An exposed β-strand beside a helix poses a double problem for a binder. The strand offers backbone groups whose hydrogen bonds depend on direction, while the side chains around it form an uneven surface from which water must be displaced. A partner has to satisfy both geometries at once. Such a site occurs in an NADPH-dependent FMN reductase-like domain-containing protein from Sphingomonadales, and the binder considered here is a nanobody. All structures and binding outcomes described below come from computation, and none has been measured.

Target sequence, possibly a single domain of the protein: MTVIALSARRRSLASFENAYAVAIQLRENTGVDQFVVRTDNPIQPFRVSRCRPHHPESLLALVA

Starting nanobody: QVQLVESGGGLAKPGGSLRLSCVATGTLLSSSIAGWYRQAPGKDRELVAEIRKKNSTNYADSVKGRFTISRDDAKNAVYLQMSDLKSEDTAVYYCNILESPSKSKPRVYFFYWGQGTRVTVSS

In silico complex, binder last:
């Protein structure tokens, strides 16, 4: 339980770092701005999208 | 750690004025893009105004000519001067900052939000 809780916390932090890295790679490969967005899904708490999110309060980063 | 503190909200009458303030710590507003968003009950948060490094500004159509965004680098603050207030301006107003820690391309902007300040316009 404690190990799982610490892993989840680190995965959440690492997931943002992974999403951030993915956004940079996608921006470089496609030439299109990328948004890093927080989701309500605890399994996938961050996502990368070329579209501005409908709810701007979920926007965490823009790679341009 | 970037922190944003909004103030200046409150109750106003139609046609009145308010000045919102957002003071930042942990970053320099002069090197950031700053803005104000608002969220009325039951509605999505929407952009109201933003200001960039060279004082380039952008406003929502609904507030053009009535609201003015400005920046005070010495106080590390951004302001929203609200004039000719209307009932549809009633909302929680949130300060927003886009900060880019690197000049390398692609450029990355991080978004930071304040906790909000409530503006109520009623007769």

Residues are numbered sequentially along each chain, without an antibody numbering scheme. In the starting model, the nanobody's CDR3 loop lies along the target strand. Binder Arg107, Tyr109 and Phe111 form main-chain hydrogen bonds with target Ala64, Leu62 and Leu60, respectively, while binder Pro106, Val108 and Phe110 reach the helical surface. Framework residues meet the target loop from His54 to Glu57. Each candidate is made from, and compared with, the working design, the best one found so far.

The first candidate, K103V+S104G, is favored by the calculation and becomes the working design. Neither CDR3 position has a stable target contact before or after, and binder Pro106 loses its contact with target Glu28, so the interface does not explain the gain. Removing a charge or freeing the backbone may suit the loop, but neither change can be credited alone.

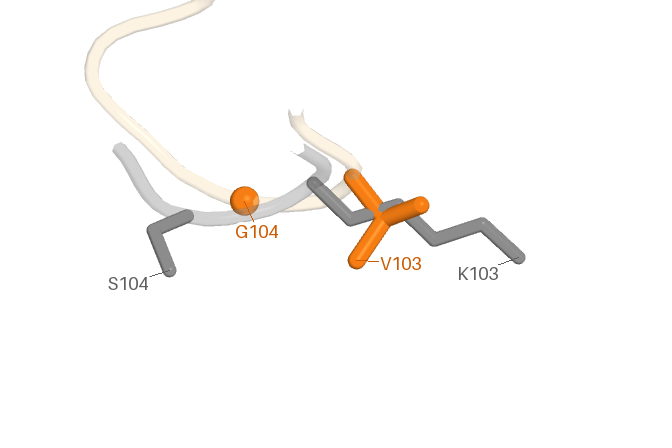
K103V+S104G, with old side chains gray and new ones orange; target residues, blue in these close-ups, are here too distant to be drawn. In every panel, a dashed line is a polar contact in that particular model; the text goes by what most predictions agree on, which may be fewer bonds.

K53H+S102L is strongly disfavored. Lys53 in the binder's CDR2 and Ser102 in its CDR3 make no lasting contact with the target, yet the candidate has no reliable predicted placement. An indirect effect on loop shape is possible, though the contacts identify neither the cause nor the change responsible.

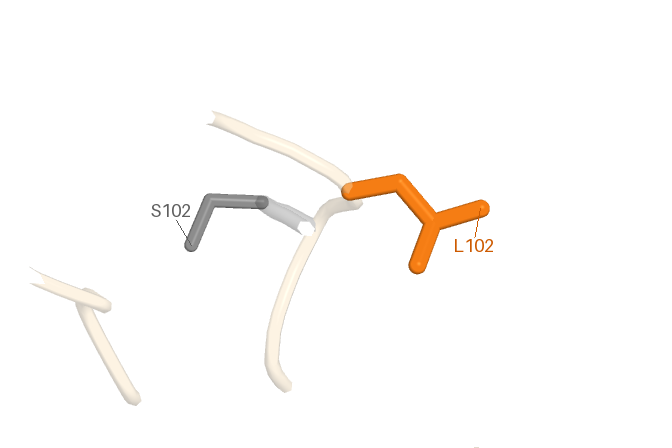
The S102L change, with no target residue near enough to appear.

With R107V, the calculation strongly disfavors the candidate. Binder Arg107 pairs through its backbone with target Ala64, and the valine version finds no dependable position on the target. Valine has the same backbone groups and generally suits strands, so that hydrogen bond alone does not explain the preference for arginine.

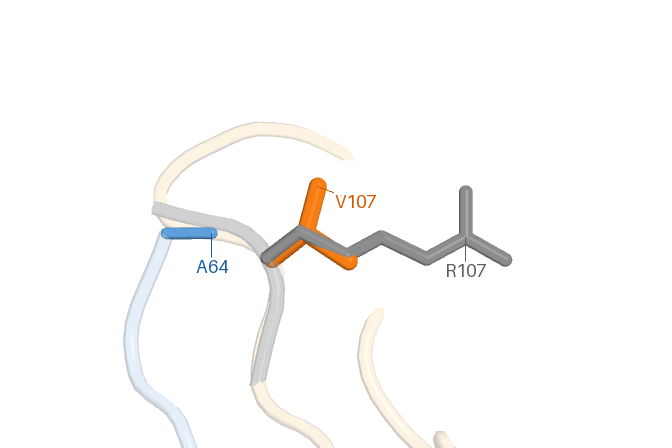
R107V beside target Ala64.

Y109M, further along CDR3, is disfavored. Methionine keeps both the backbone hydrogen bond and the packing that tyrosine has with target Leu62. The difference may lie in the quality of that packing, since a flat, rigid ring can cover a leucine with less loss of freedom than a flexible chain.

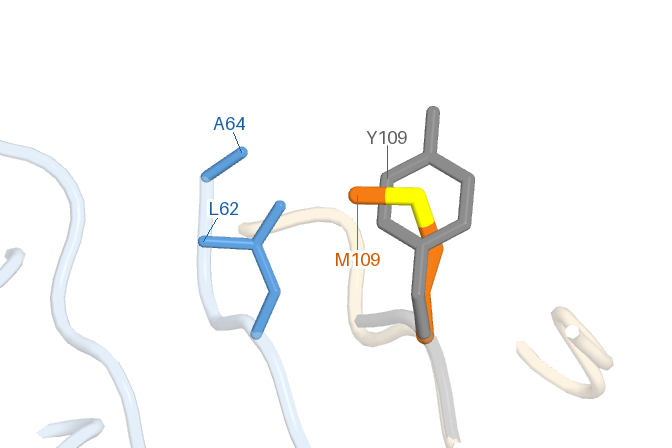
Y109M with target Leu62 and Ala64.

The change F111L is heavily disfavored by the calculation. Binder Phe111 lies against the target strand from Leu59 to Leu62 and bonds to the backbone of Leu60. With leucine there, the model cannot place the nanobody with confidence. Hydrophobicity alone appears insufficient, and the breadth of the ring probably matters.

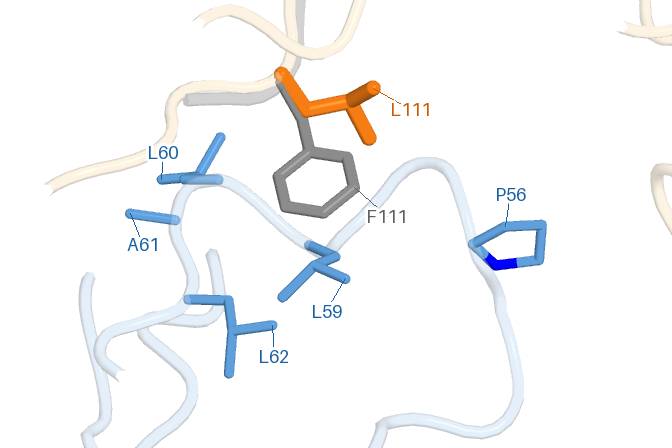
F111L laid onto the earlier design's pose, with target Pro56 and Leu59 through Leu62.

P106L is favored and is carried forward. In the working design, binder Pro106 rests against target Val63, whereas leucine reaches Ile24 and Arg27 on the target helix. Its branched end plausibly suits the isoleucine and the hydrocarbon stem of the arginine.

The framework contacts shift as well. Binder Gln39 gains a hydrogen bond to target His55, and binder Asp44 bonds to that histidine's backbone and packs against target His54. Meanwhile, binder Tyr37, Arg45 and Phe111 lose their packing with target Pro56, Glu57 and Leu62, respectively. The gain may therefore reflect a reseating of the nanobody as well as a better local fit.

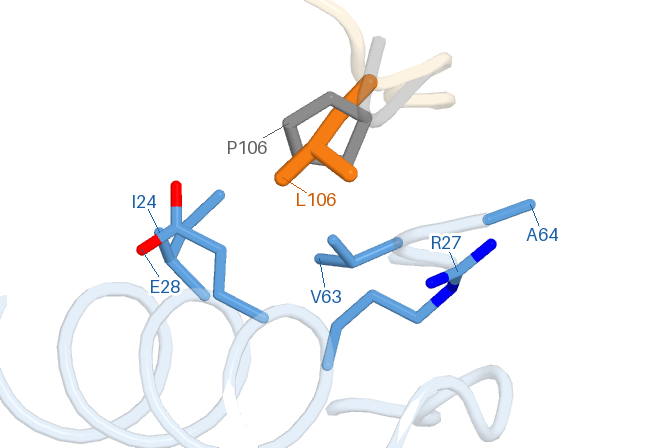
P106L among target Ile24, Arg27, Glu28, Val63 and Ala64.

At the same position, L106T is strongly disfavored. Where leucine presses against target Ile24 and Arg27, threonine only grazes Arg27, Glu28, Val63 and Ala64. The hydrogen bonds to target His55 disappear, as does one from binder Trp113 to the backbone of target Leu59. New packing by binder Phe111 and Trp113 does not compensate. Threonine seems too short and polar for this patch.

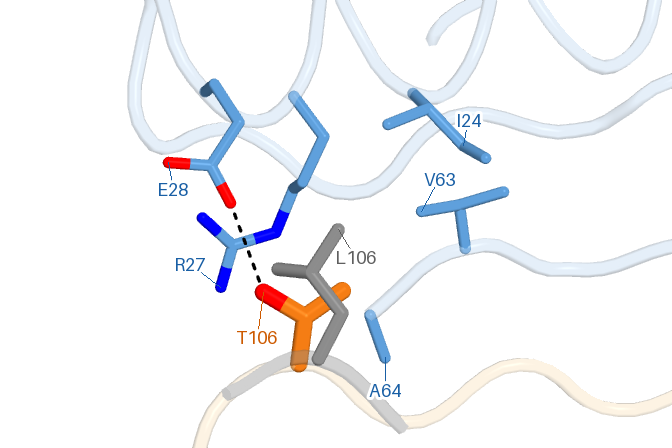
L106T with target Ile24, Arg27, Glu28, Val63 and Ala64.

L106G is disfavored by a wide margin. Glycine removes the side chain that meets target Ile24 and Arg27, and no well-defined complex emerges. Lost nonpolar contact is a likely cause, perhaps compounded by a looser backbone just ahead of the paired strand.

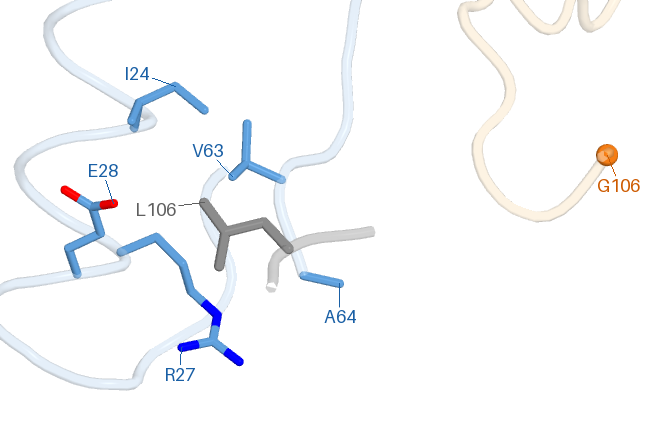
L106G laid onto the earlier design's pose, near target Ile24, Arg27 and Val63.

The pair R107K+F110G is strongly disfavored, and its binding geometry is unresolved. Lysine preserves the positive charge opposite target Ala64, while glycine deletes a ring that contacts target Phe16, Tyr20 and Ala61. Losing the ring is the more drastic change chemically, but this candidate cannot separate the two effects.

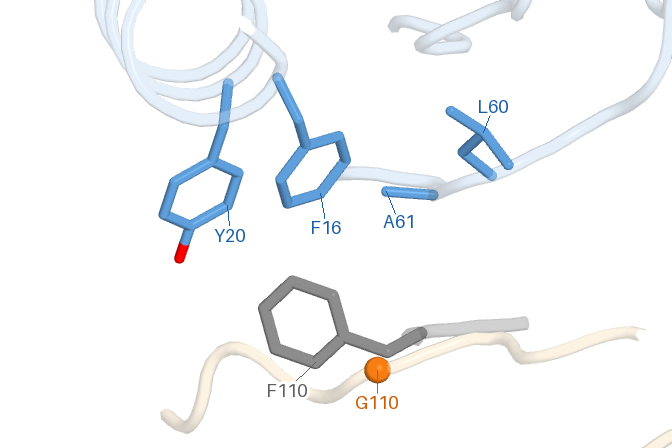
F110G on the earlier design's pose, with target Phe16, Tyr20, Leu60 and Ala61.

R107Y gives a candidate that the calculation strongly disfavors. Tyrosine retains the backbone hydrogen bond to target Ala64 and even adds packing against that residue, so an extra contact is no guarantee of better predicted binding. Ala64 ends the target chain as modelled, and arginine's charge might be useful near that terminus, but the contacts do not establish this.

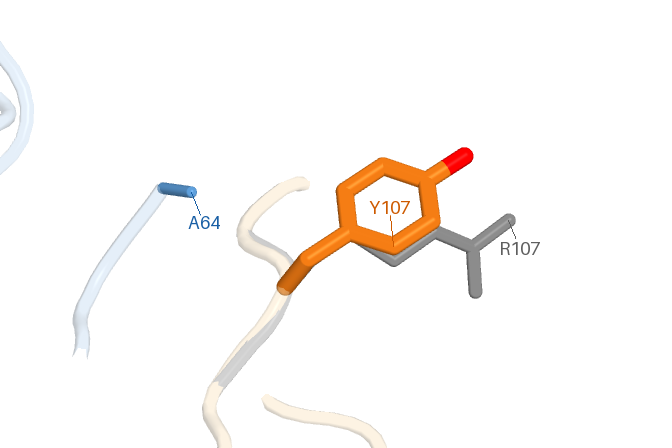
R107Y next to target Ala64.

Changing two neighbors, R107M+V108Y, is heavily disfavored. In the working design, Arg107 pairs with target Ala64 and Val108 sits against target Tyr20, whereas the candidate has no trustworthy placement. Tyrosine may crowd the space that valine fills, and methionine removes a charge. Either could contribute.

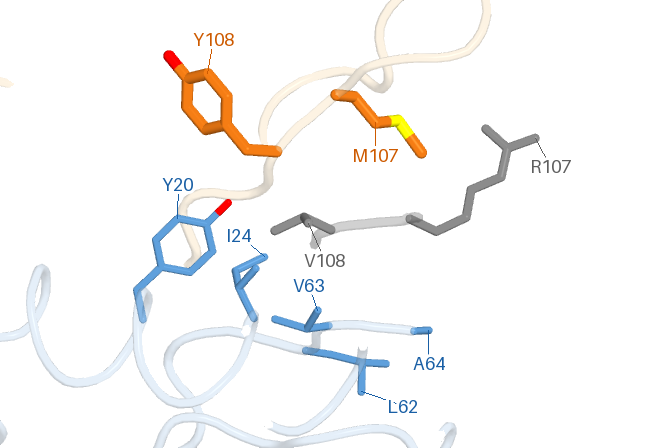
R107M+V108Y on the earlier design's pose, with target Tyr20, Ile24 and Leu62 through Ala64.

R107F+F111Y is disfavored by the calculation. The backbone bonds to target Ala64 and Leu60 both survive, and binder Tyr111 covers target Leu59, Leu60 and Ala61 as phenylalanine does. These unchanged contacts leave the decline unexplained. They do show that another aromatic residue at 111 is compatible with the modelled strand pairing.

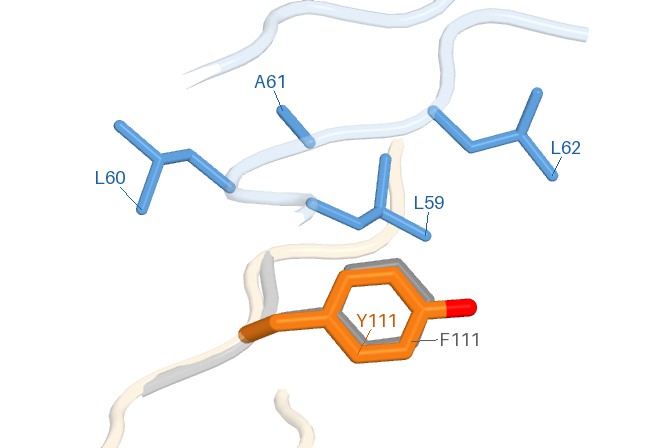
F111Y against target Leu59, Leu60, Ala61 and Leu62.

The combination V108Y+F111I is strongly disfavored. It enlarges the binder residue facing target Tyr20 and removes the ring lying over target Leu59 to Ala61, leaving no convincing complex. The result resembles those of the earlier candidates containing V108Y or an aliphatic residue at 111, without showing which change dominates.

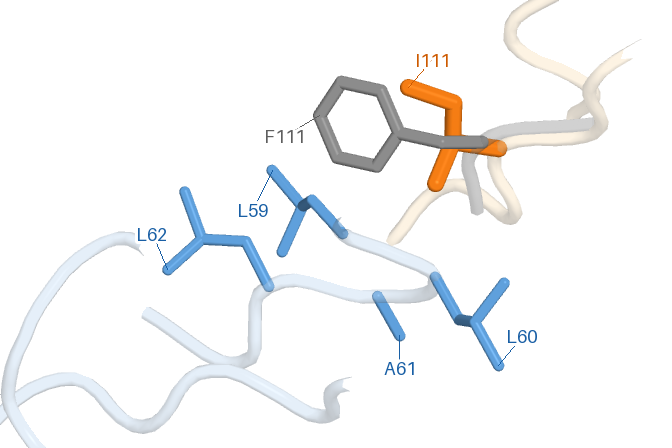
F111I laid onto the earlier design's pose, beside target Leu59 through Leu62.

For V103P+L106I, the calculation strongly disfavors the result. Binder Val103 only brushes target Tyr20, while Leu106 engages target Ile24 and Arg27, and after the changes the nanobody's position is uncertain. Isoleucine branches closer to the backbone than leucine and may fit the helix less well, but proline could equally redirect the loop.

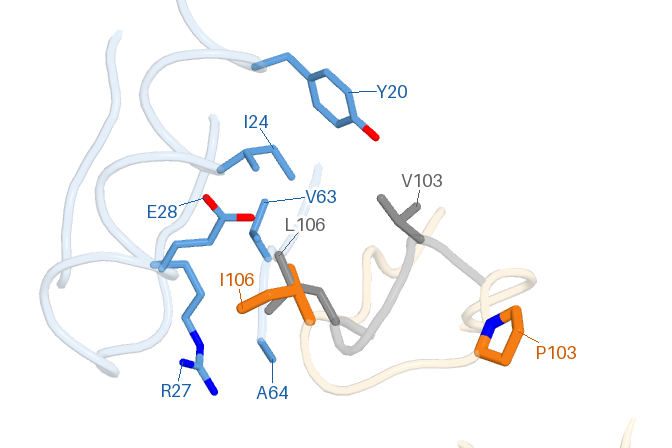
V103P+L106I with target Tyr20, Ile24, Arg27, Glu28, Val63 and Ala64.

Y109R+F111E is disfavored by a large margin. Both rings that cover the target stretch from Leu59 to Leu62 give way to charged side chains, and the model settles on no clear arrangement. Burying charges against leucine and alanine is costly, which offers a plausible reason for the joint result.

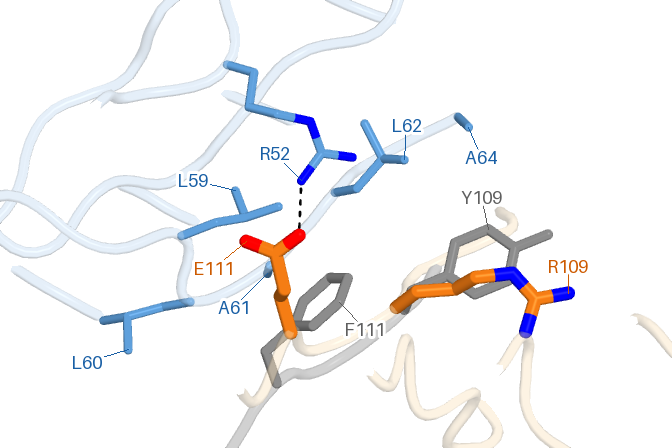
Y109R+F111E with target Arg52, Leu59 through Leu62, and Ala64.

F111W is neither favored nor disfavored to any clear degree, so the working design keeps Phe111. Tryptophan preserves the backbone bond to target Leu60 and the packing from Leu59 to Ala61, and it extends to Leu62. Binder Leu106 also picks up target Glu28. The site appears to have room for a larger ring without rewarding it.

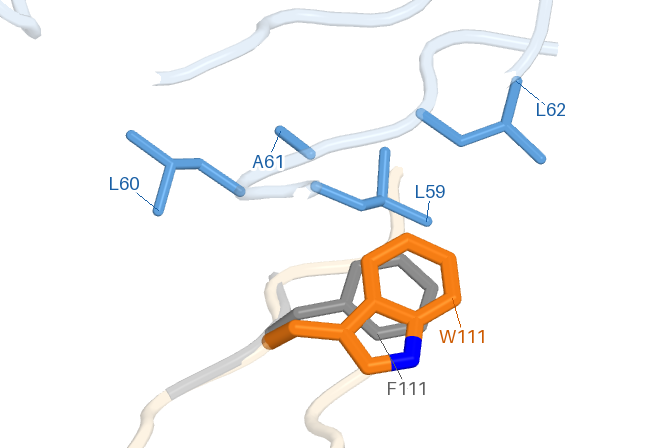
F111W over target Leu59, Leu60, Ala61 and Leu62.

P101I, earlier in CDR3, is favored by the calculation and joins the working design. Proline has no persistent target contact, whereas isoleucine lightly touches target Tyr20, and binder Leu106 gains packing against target Glu28. So faint a direct contact may be only part of the explanation. Releasing proline's backbone constraint could also let the loop settle better against the helix.

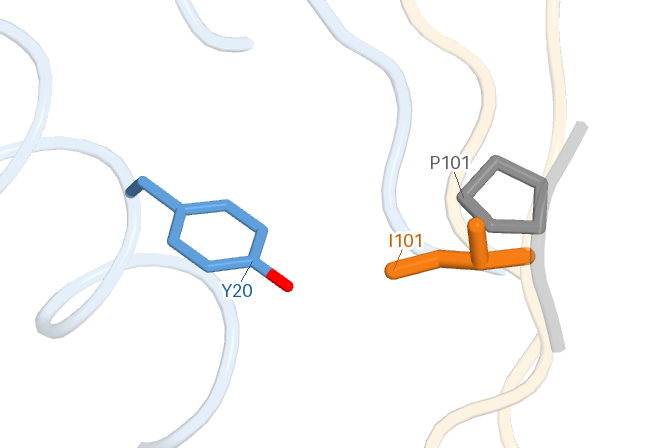
P101I near target Tyr20.

With I101M, the calculation shows essentially no preference, and Ile101 stays. Methionine gives up the glancing contact with target Tyr20 at no evident cost. This supports the inference that the earlier gain owes more to removing proline than to a specific fit of isoleucine.

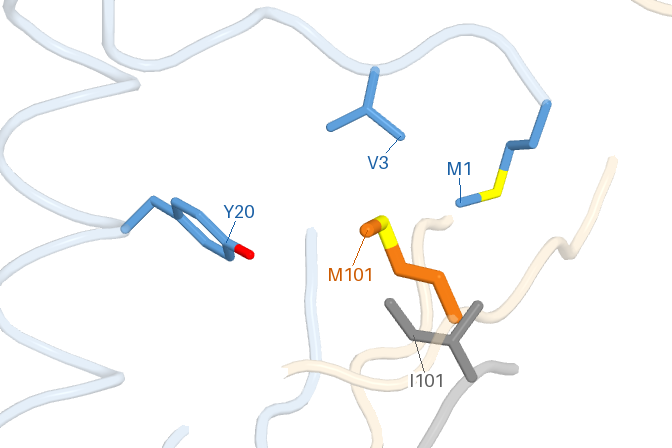
I101M with target Met1, Val3 and Tyr20.

S32D+N55G, in the binder's CDR1 and CDR2, is disfavored. Neither position holds a stable target contact in either form, so the interface offers no direct explanation. The added charge or the more flexible backbone may act on the nanobody's own loops.

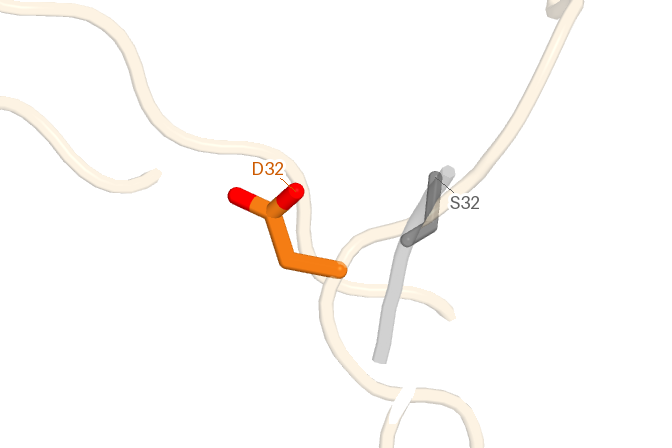
S32D, with the old binder laid onto the new pose and no target residue close enough to draw.

The best design overall carries P101I+K103V+S104G+P106L. The calculation strongly favors it over the starting nanobody, although its interface is predicted with only moderate confidence.

Final nanobody: QVQLVESGGGLAKPGGSLRLSCVATGTLLSSSIAGWYRQAPGKDRELVAEIRKKNSTNYADSVKGRFTISRDDAKNAVYLQMSDLKSEDTAVYYCNILESISVGKLRVYFFYWGQGTRVTVSS

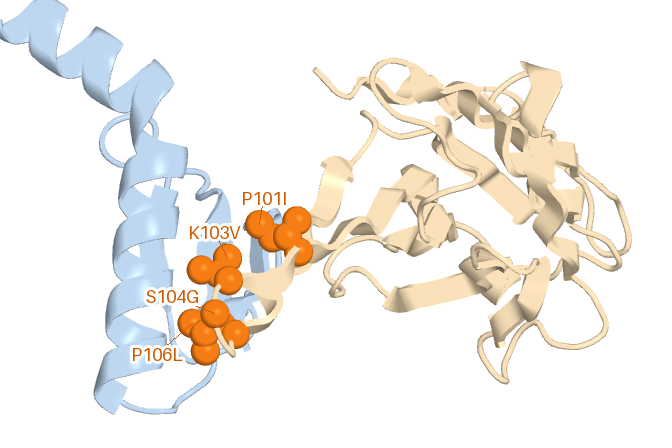
The whole final complex, with the target pale blue, the binder pale orange and the side chains that differ from the start as orange spheres.

For this target, the predictions favor a binder that extends the exposed strand and covers the nonpolar surface around it. Binder positions 106 to 111 carry most of the interface, with the backbones of 107, 109 and 111 paired to target Ala64, Leu62 and Leu60. The framework adds hydrogen bonds from Gln39 and Asp44 to the target's His54 and His55 segment, and from Trp113 to the backbone of target Leu59.

At binder position 106, the preferred side chain is leucine, long and nonpolar enough to reach target Ile24 and Arg27. Arginine is preferred at 107, for reasons the contacts leave open, and tyrosine is favored over methionine at 109. Position 111 calls for an aromatic ring, with phenylalanine and tryptophan about equal. Compact Val108 and aromatic Phe110 cover target Tyr20 and its surroundings and are best retained, although the evidence for both comes only from paired changes. At 101, isoleucine is favored over proline, and methionine does about as well as isoleucine.

The predictions argue against threonine or glycine at 106, valine or tyrosine at 107, an aliphatic residue at 111, and a pair of charges in place of the rings at 109 and 111. They also caution against treating loop positions outside the interface as free, since changes there move predicted binding in both directions.